Side-chain replacements in a minibinder directed at a bacterial SRPBCC family protein

The starting design was a three-helix minibinder of 64 residues, modelled against a largely hydrophobic helical surface and the neighbouring loops of a bacterial SRPBCC family protein. Nothing described here was measured: every structure and every effect on binding is a prediction.

Target sequence: MKAEAEIDIAAVKEIVWESITDIEGSKDFISGIKDIEVLEKPADSFAGFKWRETRTMFGKEATEIMWVTEAEKNKYYKTRAESHGAIYRTIVSIEEIKDGCTLRMEFESEAVSFAGRLMNLLFGGIMVKSTRKMVMEDLEDIKKFVEGKVG

Starting design: MTKKEVRKLAEEVARDQLELGSPGFYVVIDGDGSDEEQFNRAADELEAALQRYLKKLEKAAAAQ

From the binder's first helix, Leu9, Val13, Asp16 and Gln17 covered target Ala115, Leu118 and Met119, while Leu20 reached target His84. In the second helix, Pro23 sat against target Met57, Phe58 and His84, and Tyr26 against target Lys60. Binder Val27 met target Phe58, Ile126 and Ser130, and its neighbour Val28 met target Met119 and Phe123. The third helix laid Leu46, Ala49 and Tyr53 across target Met119, Leu121, Leu122 and Phe123. Each design was made from, and compared with, the best one so far, termed the incumbent.

The predicted effect of Asp16Glu on affinity was beneficial. In the first helix, aspartate had simply rested against target Ala115. Glutamate kept that contact and added a hydrogen bond to target Ser113, probably because its extra methylene brought the carboxylate within reach. Elsewhere, binder Ser22 gained a hydrogen bond to the backbone of target His84. This design became the incumbent.

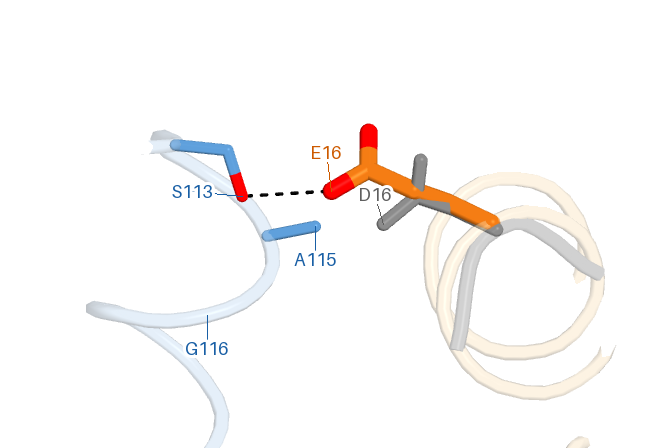
Asp16Glu, with the old side chain in gray, the new one in orange, and target Ser113, Ala115 and Gly116 in blue. Throughout, dashed lines are the polar contacts of just the one model drawn; the text goes by what most predictions agree on, which may be fewer bonds.

The computed binding outcome for Leu20Thr/Val28Trp/Asp30Tyr, relative to the incumbent, was a large loss. Binder Leu20 had lain against target His84 and Gly85, with a backbone hydrogen bond to the histidine. Val28 had contacted target Met119 and Phe123, and Asp30, in a loop, had only grazed target Phe58. The variant could not be placed reliably on the target. Tryptophan may have been too large for the valine's space, but the three replacements could not be judged separately.

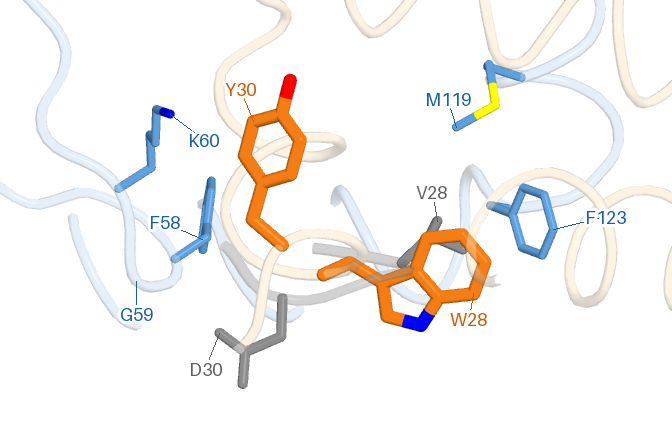
Val28Trp and Asp30Tyr, superimposed on the incumbent's pose, with target Phe58, Gly59, Lys60, Met119 and Phe123.

The binder was changed by Tyr26Asp, and what followed for predicted binding was severe impairment. In the incumbent, this second-helix tyrosine lay against target Phe58 and Lys60; with aspartate, no convincing complex emerged. Although a carboxylate might seem a natural partner for lysine, the result suggested that the site depended on a broad ring covering the lysine's aliphatic stem.

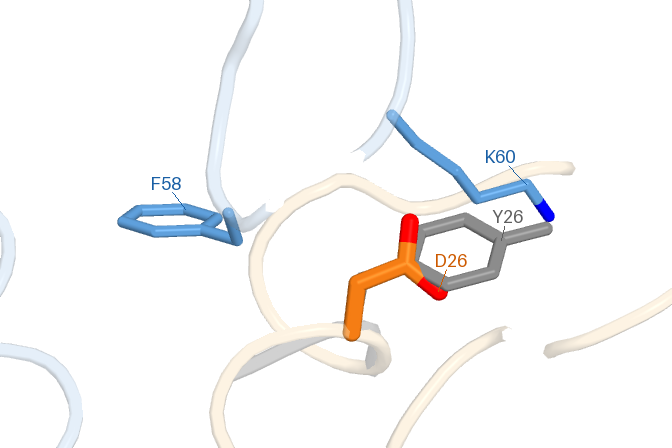
Tyr26Asp beside target Phe58 and Lys60.

For Phe25Ile, the expected effect on affinity was favourable. Phenylalanine had scarcely reached target Met119 from the second helix, whereas isoleucine settled against it, although binder Val28 lost its own contact with that methionine. A compact, branched side chain may have fitted this space more easily than a rigid ring. The replacement was carried forward alongside Asp16Glu.

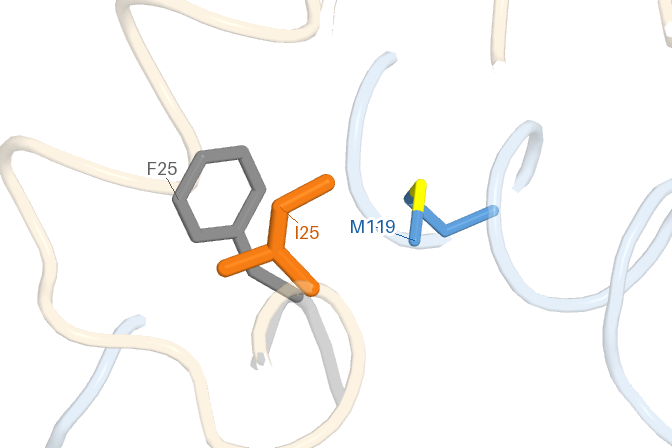
Phe25Ile with target Met119.

Set against the new incumbent, Tyr53Arg came out even in predicted binding. Both side chains lay on target Leu121 and Leu122 from the third helix, so the hydrocarbon portion of arginine could apparently stand in for the ring. The incumbent kept its tyrosine.

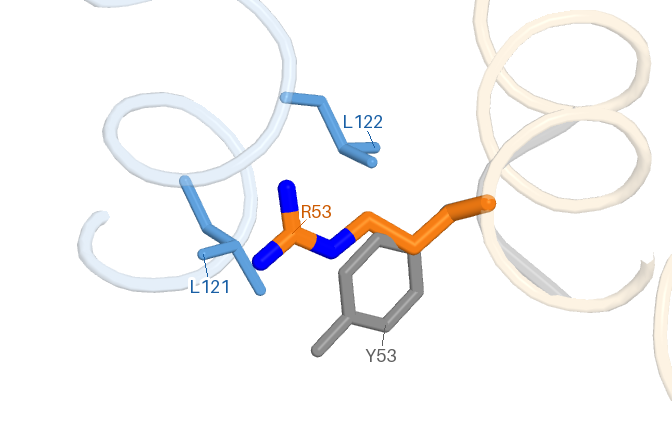
Tyr53Arg with target Leu121 and Leu122.

Changing the binder by Leu20Ala/Asp30Tyr/Gly31Leu greatly impaired modelled binding. The incumbent used Leu20 to cover target His84 and Gly85, while in the binder's loop Asp30 brushed target Phe58 and Gly31 shared a main-chain hydrogen bond with it. No dependable pose was found for the variant. Reduced packing at position 20 and added bulk in the loop were both plausible causes, and neither was isolated.

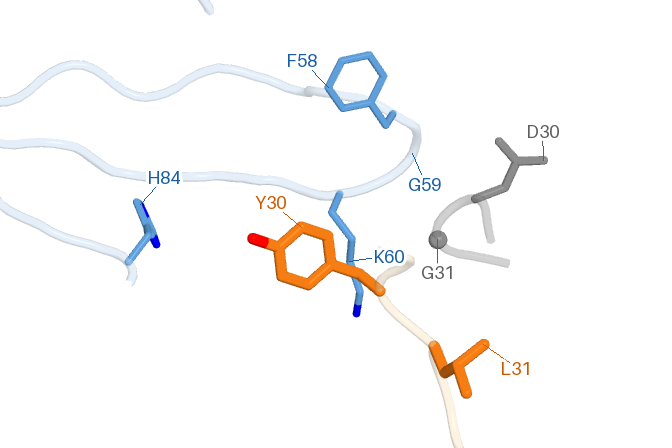
Asp30Tyr and Gly31Leu, overlaid on the incumbent's pose, with target Phe58, Gly59, Lys60 and His84.

The effect of Gln17His/Gly31Thr/Gln38Trp on computed affinity was strongly detrimental. Binder Gln17 had rested on target Met119, Gly31 had bonded to the backbone of target Phe58, and Gln38, in the third helix, had made only glancing contact with target Lys60. Each replacement introduced a ring or a branch, but the variant's position on the target was too uncertain for contacts to explain the loss.

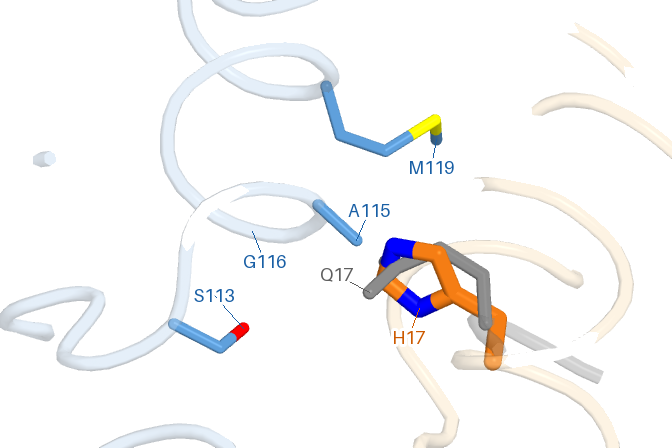
Gln17His with target Ser113, Ala115, Gly116 and Met119.

With the incumbent as the reference, the predicted outcome for Val28Phe was a large loss of binding. Valine in the second helix had touched target Phe123, and phenylalanine reached target Met119 and Met127 as well. The added contacts did not account for the result. One reading is that the ring crowded a closely fitted part of the interface, where matching the available volume mattered more than adding hydrophobic surface.

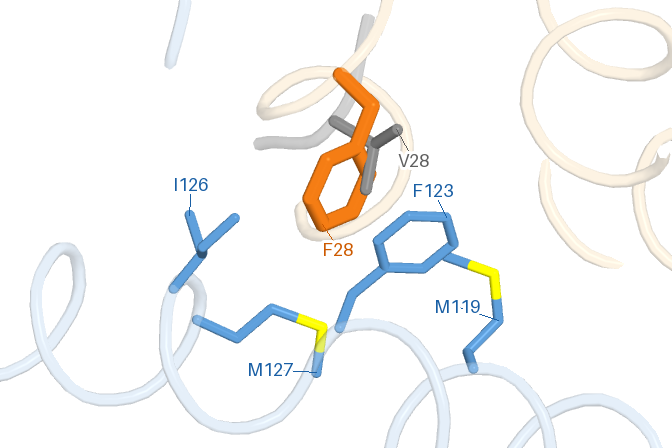
Val28Phe among target Met119, Phe123, Ile126 and Met127.

The binder was altered by Ile25Val, with no net effect on expected binding. Valine preserved the contact with target Met119 despite being a carbon shorter, which suggested that either small, branched side chain would serve here. Isoleucine stayed in the incumbent.

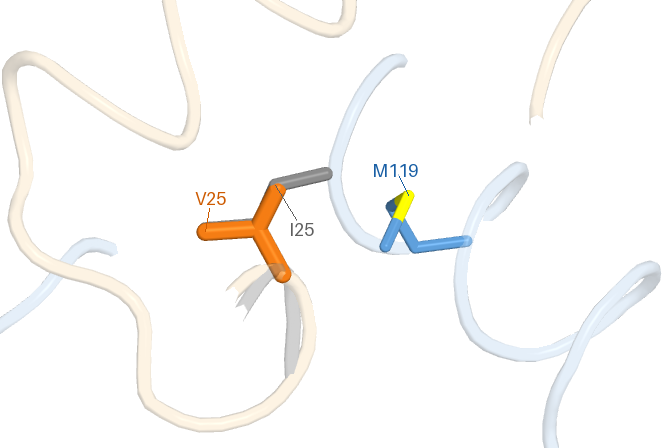
Ile25Val beside target Met119.

From Gly31Ala, no appreciable effect on affinity was predicted. The binder's loop gave up its main-chain hydrogen bond with target Phe58, and the alanine leaned on target Lys60 instead. Either the new packing offset the lost bond, or that bond had contributed little. Glycine was retained.

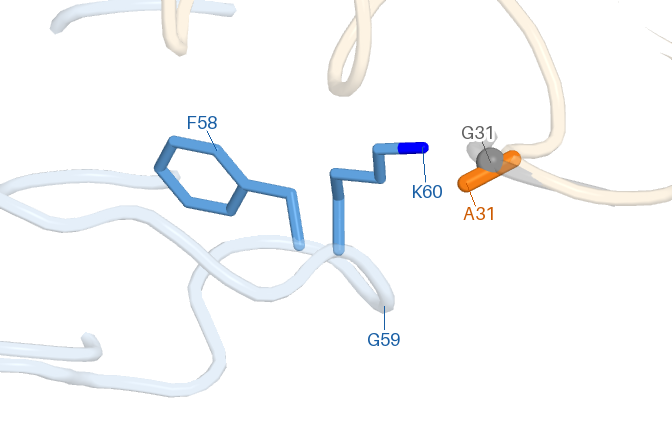
Gly31Ala with target Phe58, Gly59 and Lys60.

The modelled binding outcome for Glu16His was a heavy loss against the incumbent. Glutamate had hydrogen-bonded to target Ser113 while resting on target Ala115, and the histidine variant had no well-defined placement. Histidine can form hydrogen bonds too, but its rigid, mostly neutral ring presumably could not replace a flexible carboxylate. Negative charge may also be useful here, near the start of a target helix.

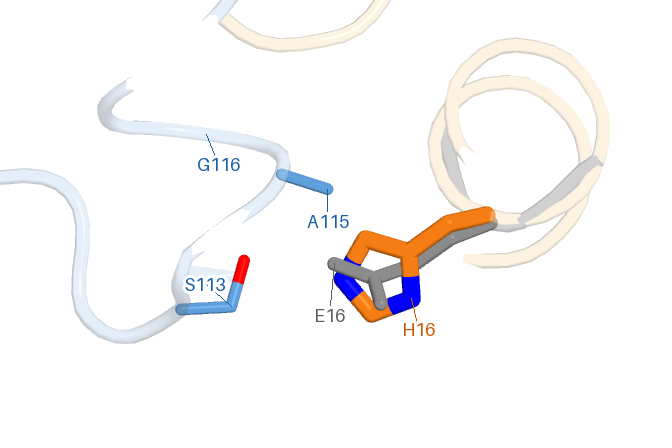
Glu16His, laid over the incumbent's pose, with target Ser113, Ala115 and Gly116.

The binder received Glu16Arg/Val28Leu/Leu46Met, and marked impairment of predicted binding followed. Arginine stayed on target Ala115 but lost the hydrogen bond to target Ser113. Leucine at position 28 touched target Met119 in addition to Phe123, and methionine at position 46 retained those same partners. Binder Val27, although unchanged, lost contact with target Ile126 and Met127. Both the missing bond and a shift of the second helix could have contributed, so no single replacement could be blamed.

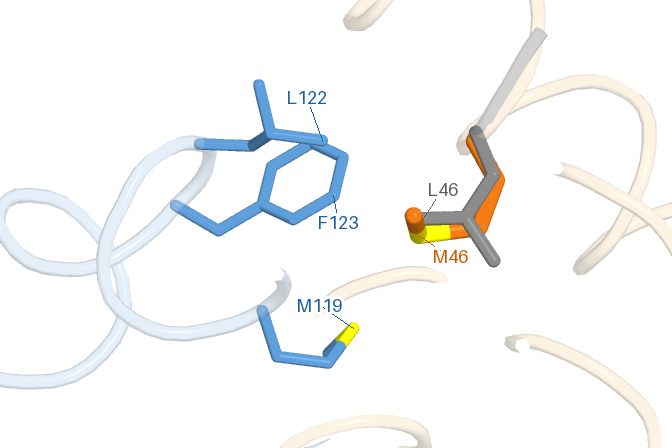
Leu46Met with target Met119, Leu122 and Phe123.

The computed effect of Gly24Ser/Ile25Val/Asp30Gly on affinity was beneficial. Gly24, in the second helix, had only skirted target Met119 and Met127, whereas serine packed against Met127. Valine at position 25 drew back to a marginal contact with target Met119, and position 30 remained at the fringe of target Phe58. Since Ile25Val alone had been neutral, the serine's packing was an attractive explanation, though removing a charge or loosening the loop at position 30 might also have helped. All three replacements passed into the incumbent.

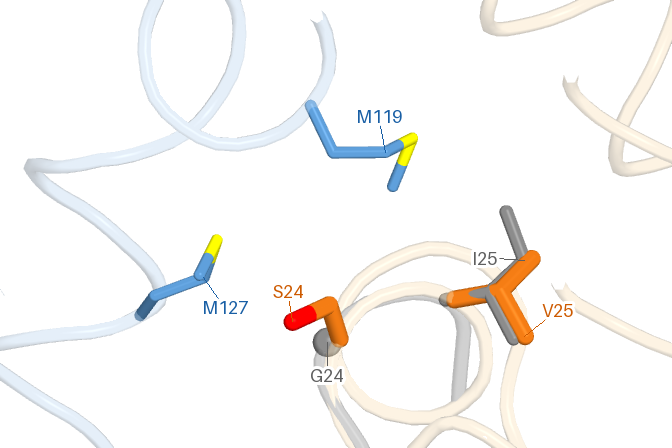
Gly24Ser and Ile25Val with target Met119 and Met127.

Compared with that incumbent, Val13Ala/Val27Thr/Ala49Pro gave a large loss in expected binding. Alanine at position 13 kept target Ala115 but no longer reached Met119. Threonine at position 27 held target Ile126 and Met127 but lost Phe58 and Ser130. Proline at position 49 still met target Leu122 and Phe123, although it lacks the amide hydrogen that normally bonds within a helix. Elsewhere, binder Leu9, Pro23 and Leu50 parted from target Leu118, Phe58 and Leu122, respectively, while binder Gln17 picked up target Ala115 and binder Val28 regained target Met119. Such scattered changes suggested that the bundle had shifted, without showing which replacement was responsible.

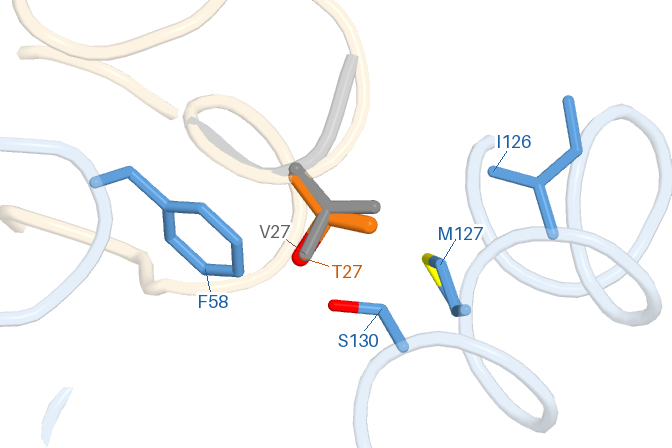
Val27Thr with target Phe58, Ile126, Met127 and Ser130.

The binder, now carrying Gly30, was changed by Gly31Ala, and no net effect on binding was predicted. As before, the main-chain hydrogen bond to target Phe58 disappeared, and this time alanine lay against target Gly59 as well as Lys60. The exchange thus appeared neutral in both versions of the loop, and it was not carried forward.

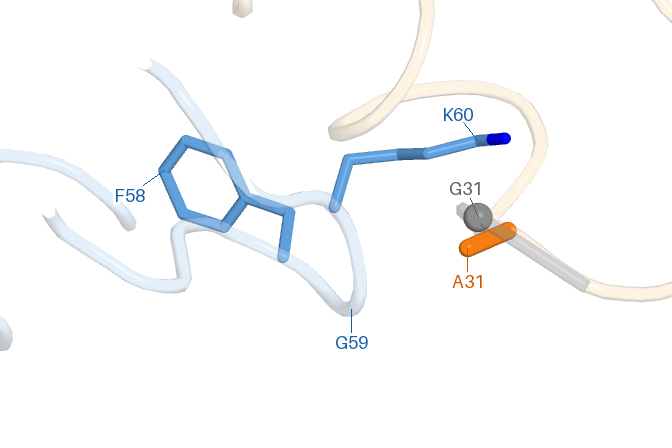
Gly31Ala alongside target Phe58, Gly59 and Lys60.

The effect of Glu16Tyr/Tyr26Gln/Val27Trp on modelled affinity was highly detrimental. The design removed the carboxylate bonded to target Ser113, the ring lying on target Lys60, and the valine fitted among target Phe58, Ile126, Met127 and Ser130. It yielded no trustworthy complex. Positions 16 and 26 had each proved sensitive alone, so crowding by tryptophan was only one possible cause.

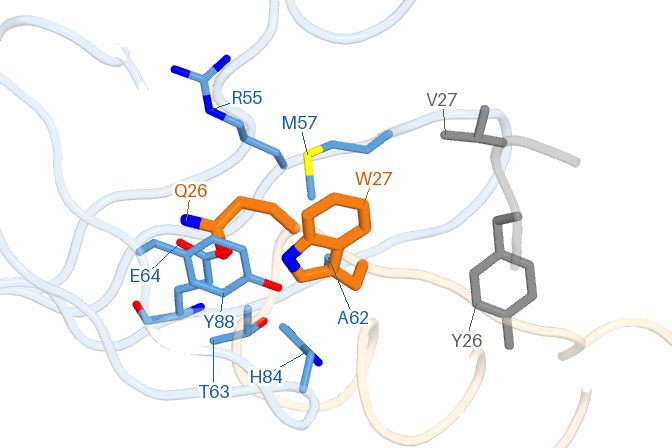
Val27Trp and Tyr26Gln, superimposed on the incumbent's pose, with target Arg55, Met57, Ala62, Thr63, Glu64, His84 and Tyr88.

For Glu16Gly/Tyr26Leu/Leu46Glu, the predicted binding outcome was a steep loss relative to the incumbent. Glycine had no side chain to offer target Ser113, leucine replaced the flat ring on target Lys60, and glutamate put a charge where binder Leu46 had met the nonpolar target residues Met119 and Phe123. Any of these could have been costly, and the variant could not be positioned with confidence.

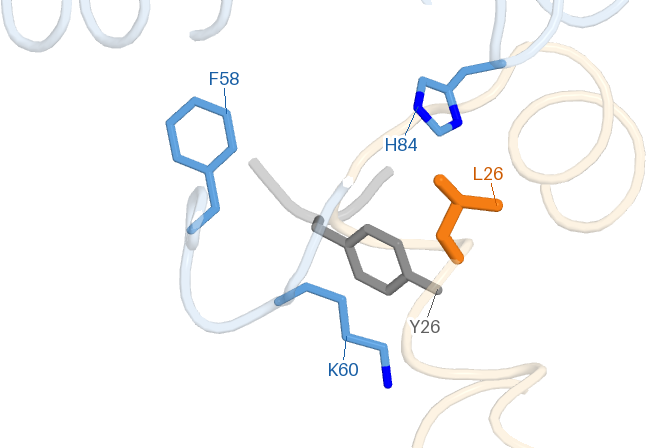
Tyr26Leu with target Phe58, Lys60 and His84.

The best design overall was the one produced by Gly24Ser/Ile25Val/Asp30Gly, which differed from the start by Asp16Glu/Gly24Ser/Phe25Val/Asp30Gly. It was predicted to bind far better than the starting design, and its interface was modelled with confidence.

Final design: MTKKEVRKLAEEVAREQLELGSPSVYVVIGGDGSDEEQFNRAADELEAALQRYLKKLEKAAAAQ

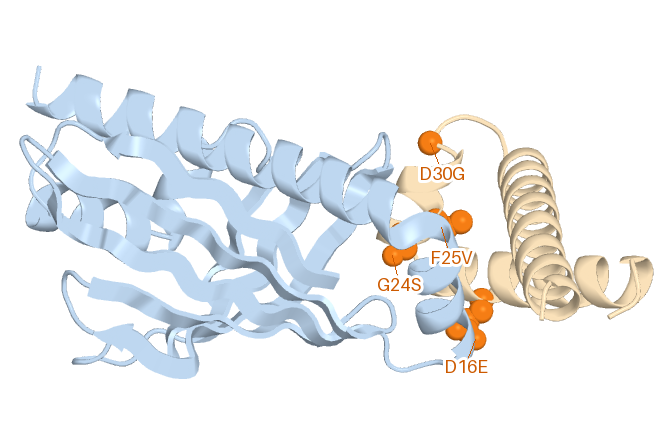
The whole final complex, with the target in pale blue, the binder in pale orange, and the side chains that differ from the start as orange spheres.

Taken together, the predictions favoured a closely fitted nonpolar face against the target's helical surface, supplied by binder Leu9, Val13, Val27, Val28, Leu46, Ala49 and Leu50, with Leu20 and Pro23 covering the adjoining loops. Most of these positions were never varied alone. The clearest preferences were for glutamate at binder position 16 to reach target Ser113, tyrosine at 26 to lie on target Lys60, and a compact valine at 28 beside target Phe123. Isoleucine or valine suited position 25, while serine at 24 and glycine at 30 were supported only in combination. Position 53 tolerated arginine and position 31 alanine, without gain. The predictions argued directly against histidine at 16, aspartate at 26 and phenylalanine at 28. Less certainly, because the evidence came from combined replacements, they also disfavoured shortening Val13 or Leu20, making Val27 polar or bulky, enlarging the loop residues at 30 and 31 beyond the tolerated alanine at 31, and placing a charge at 46 or a proline at 49.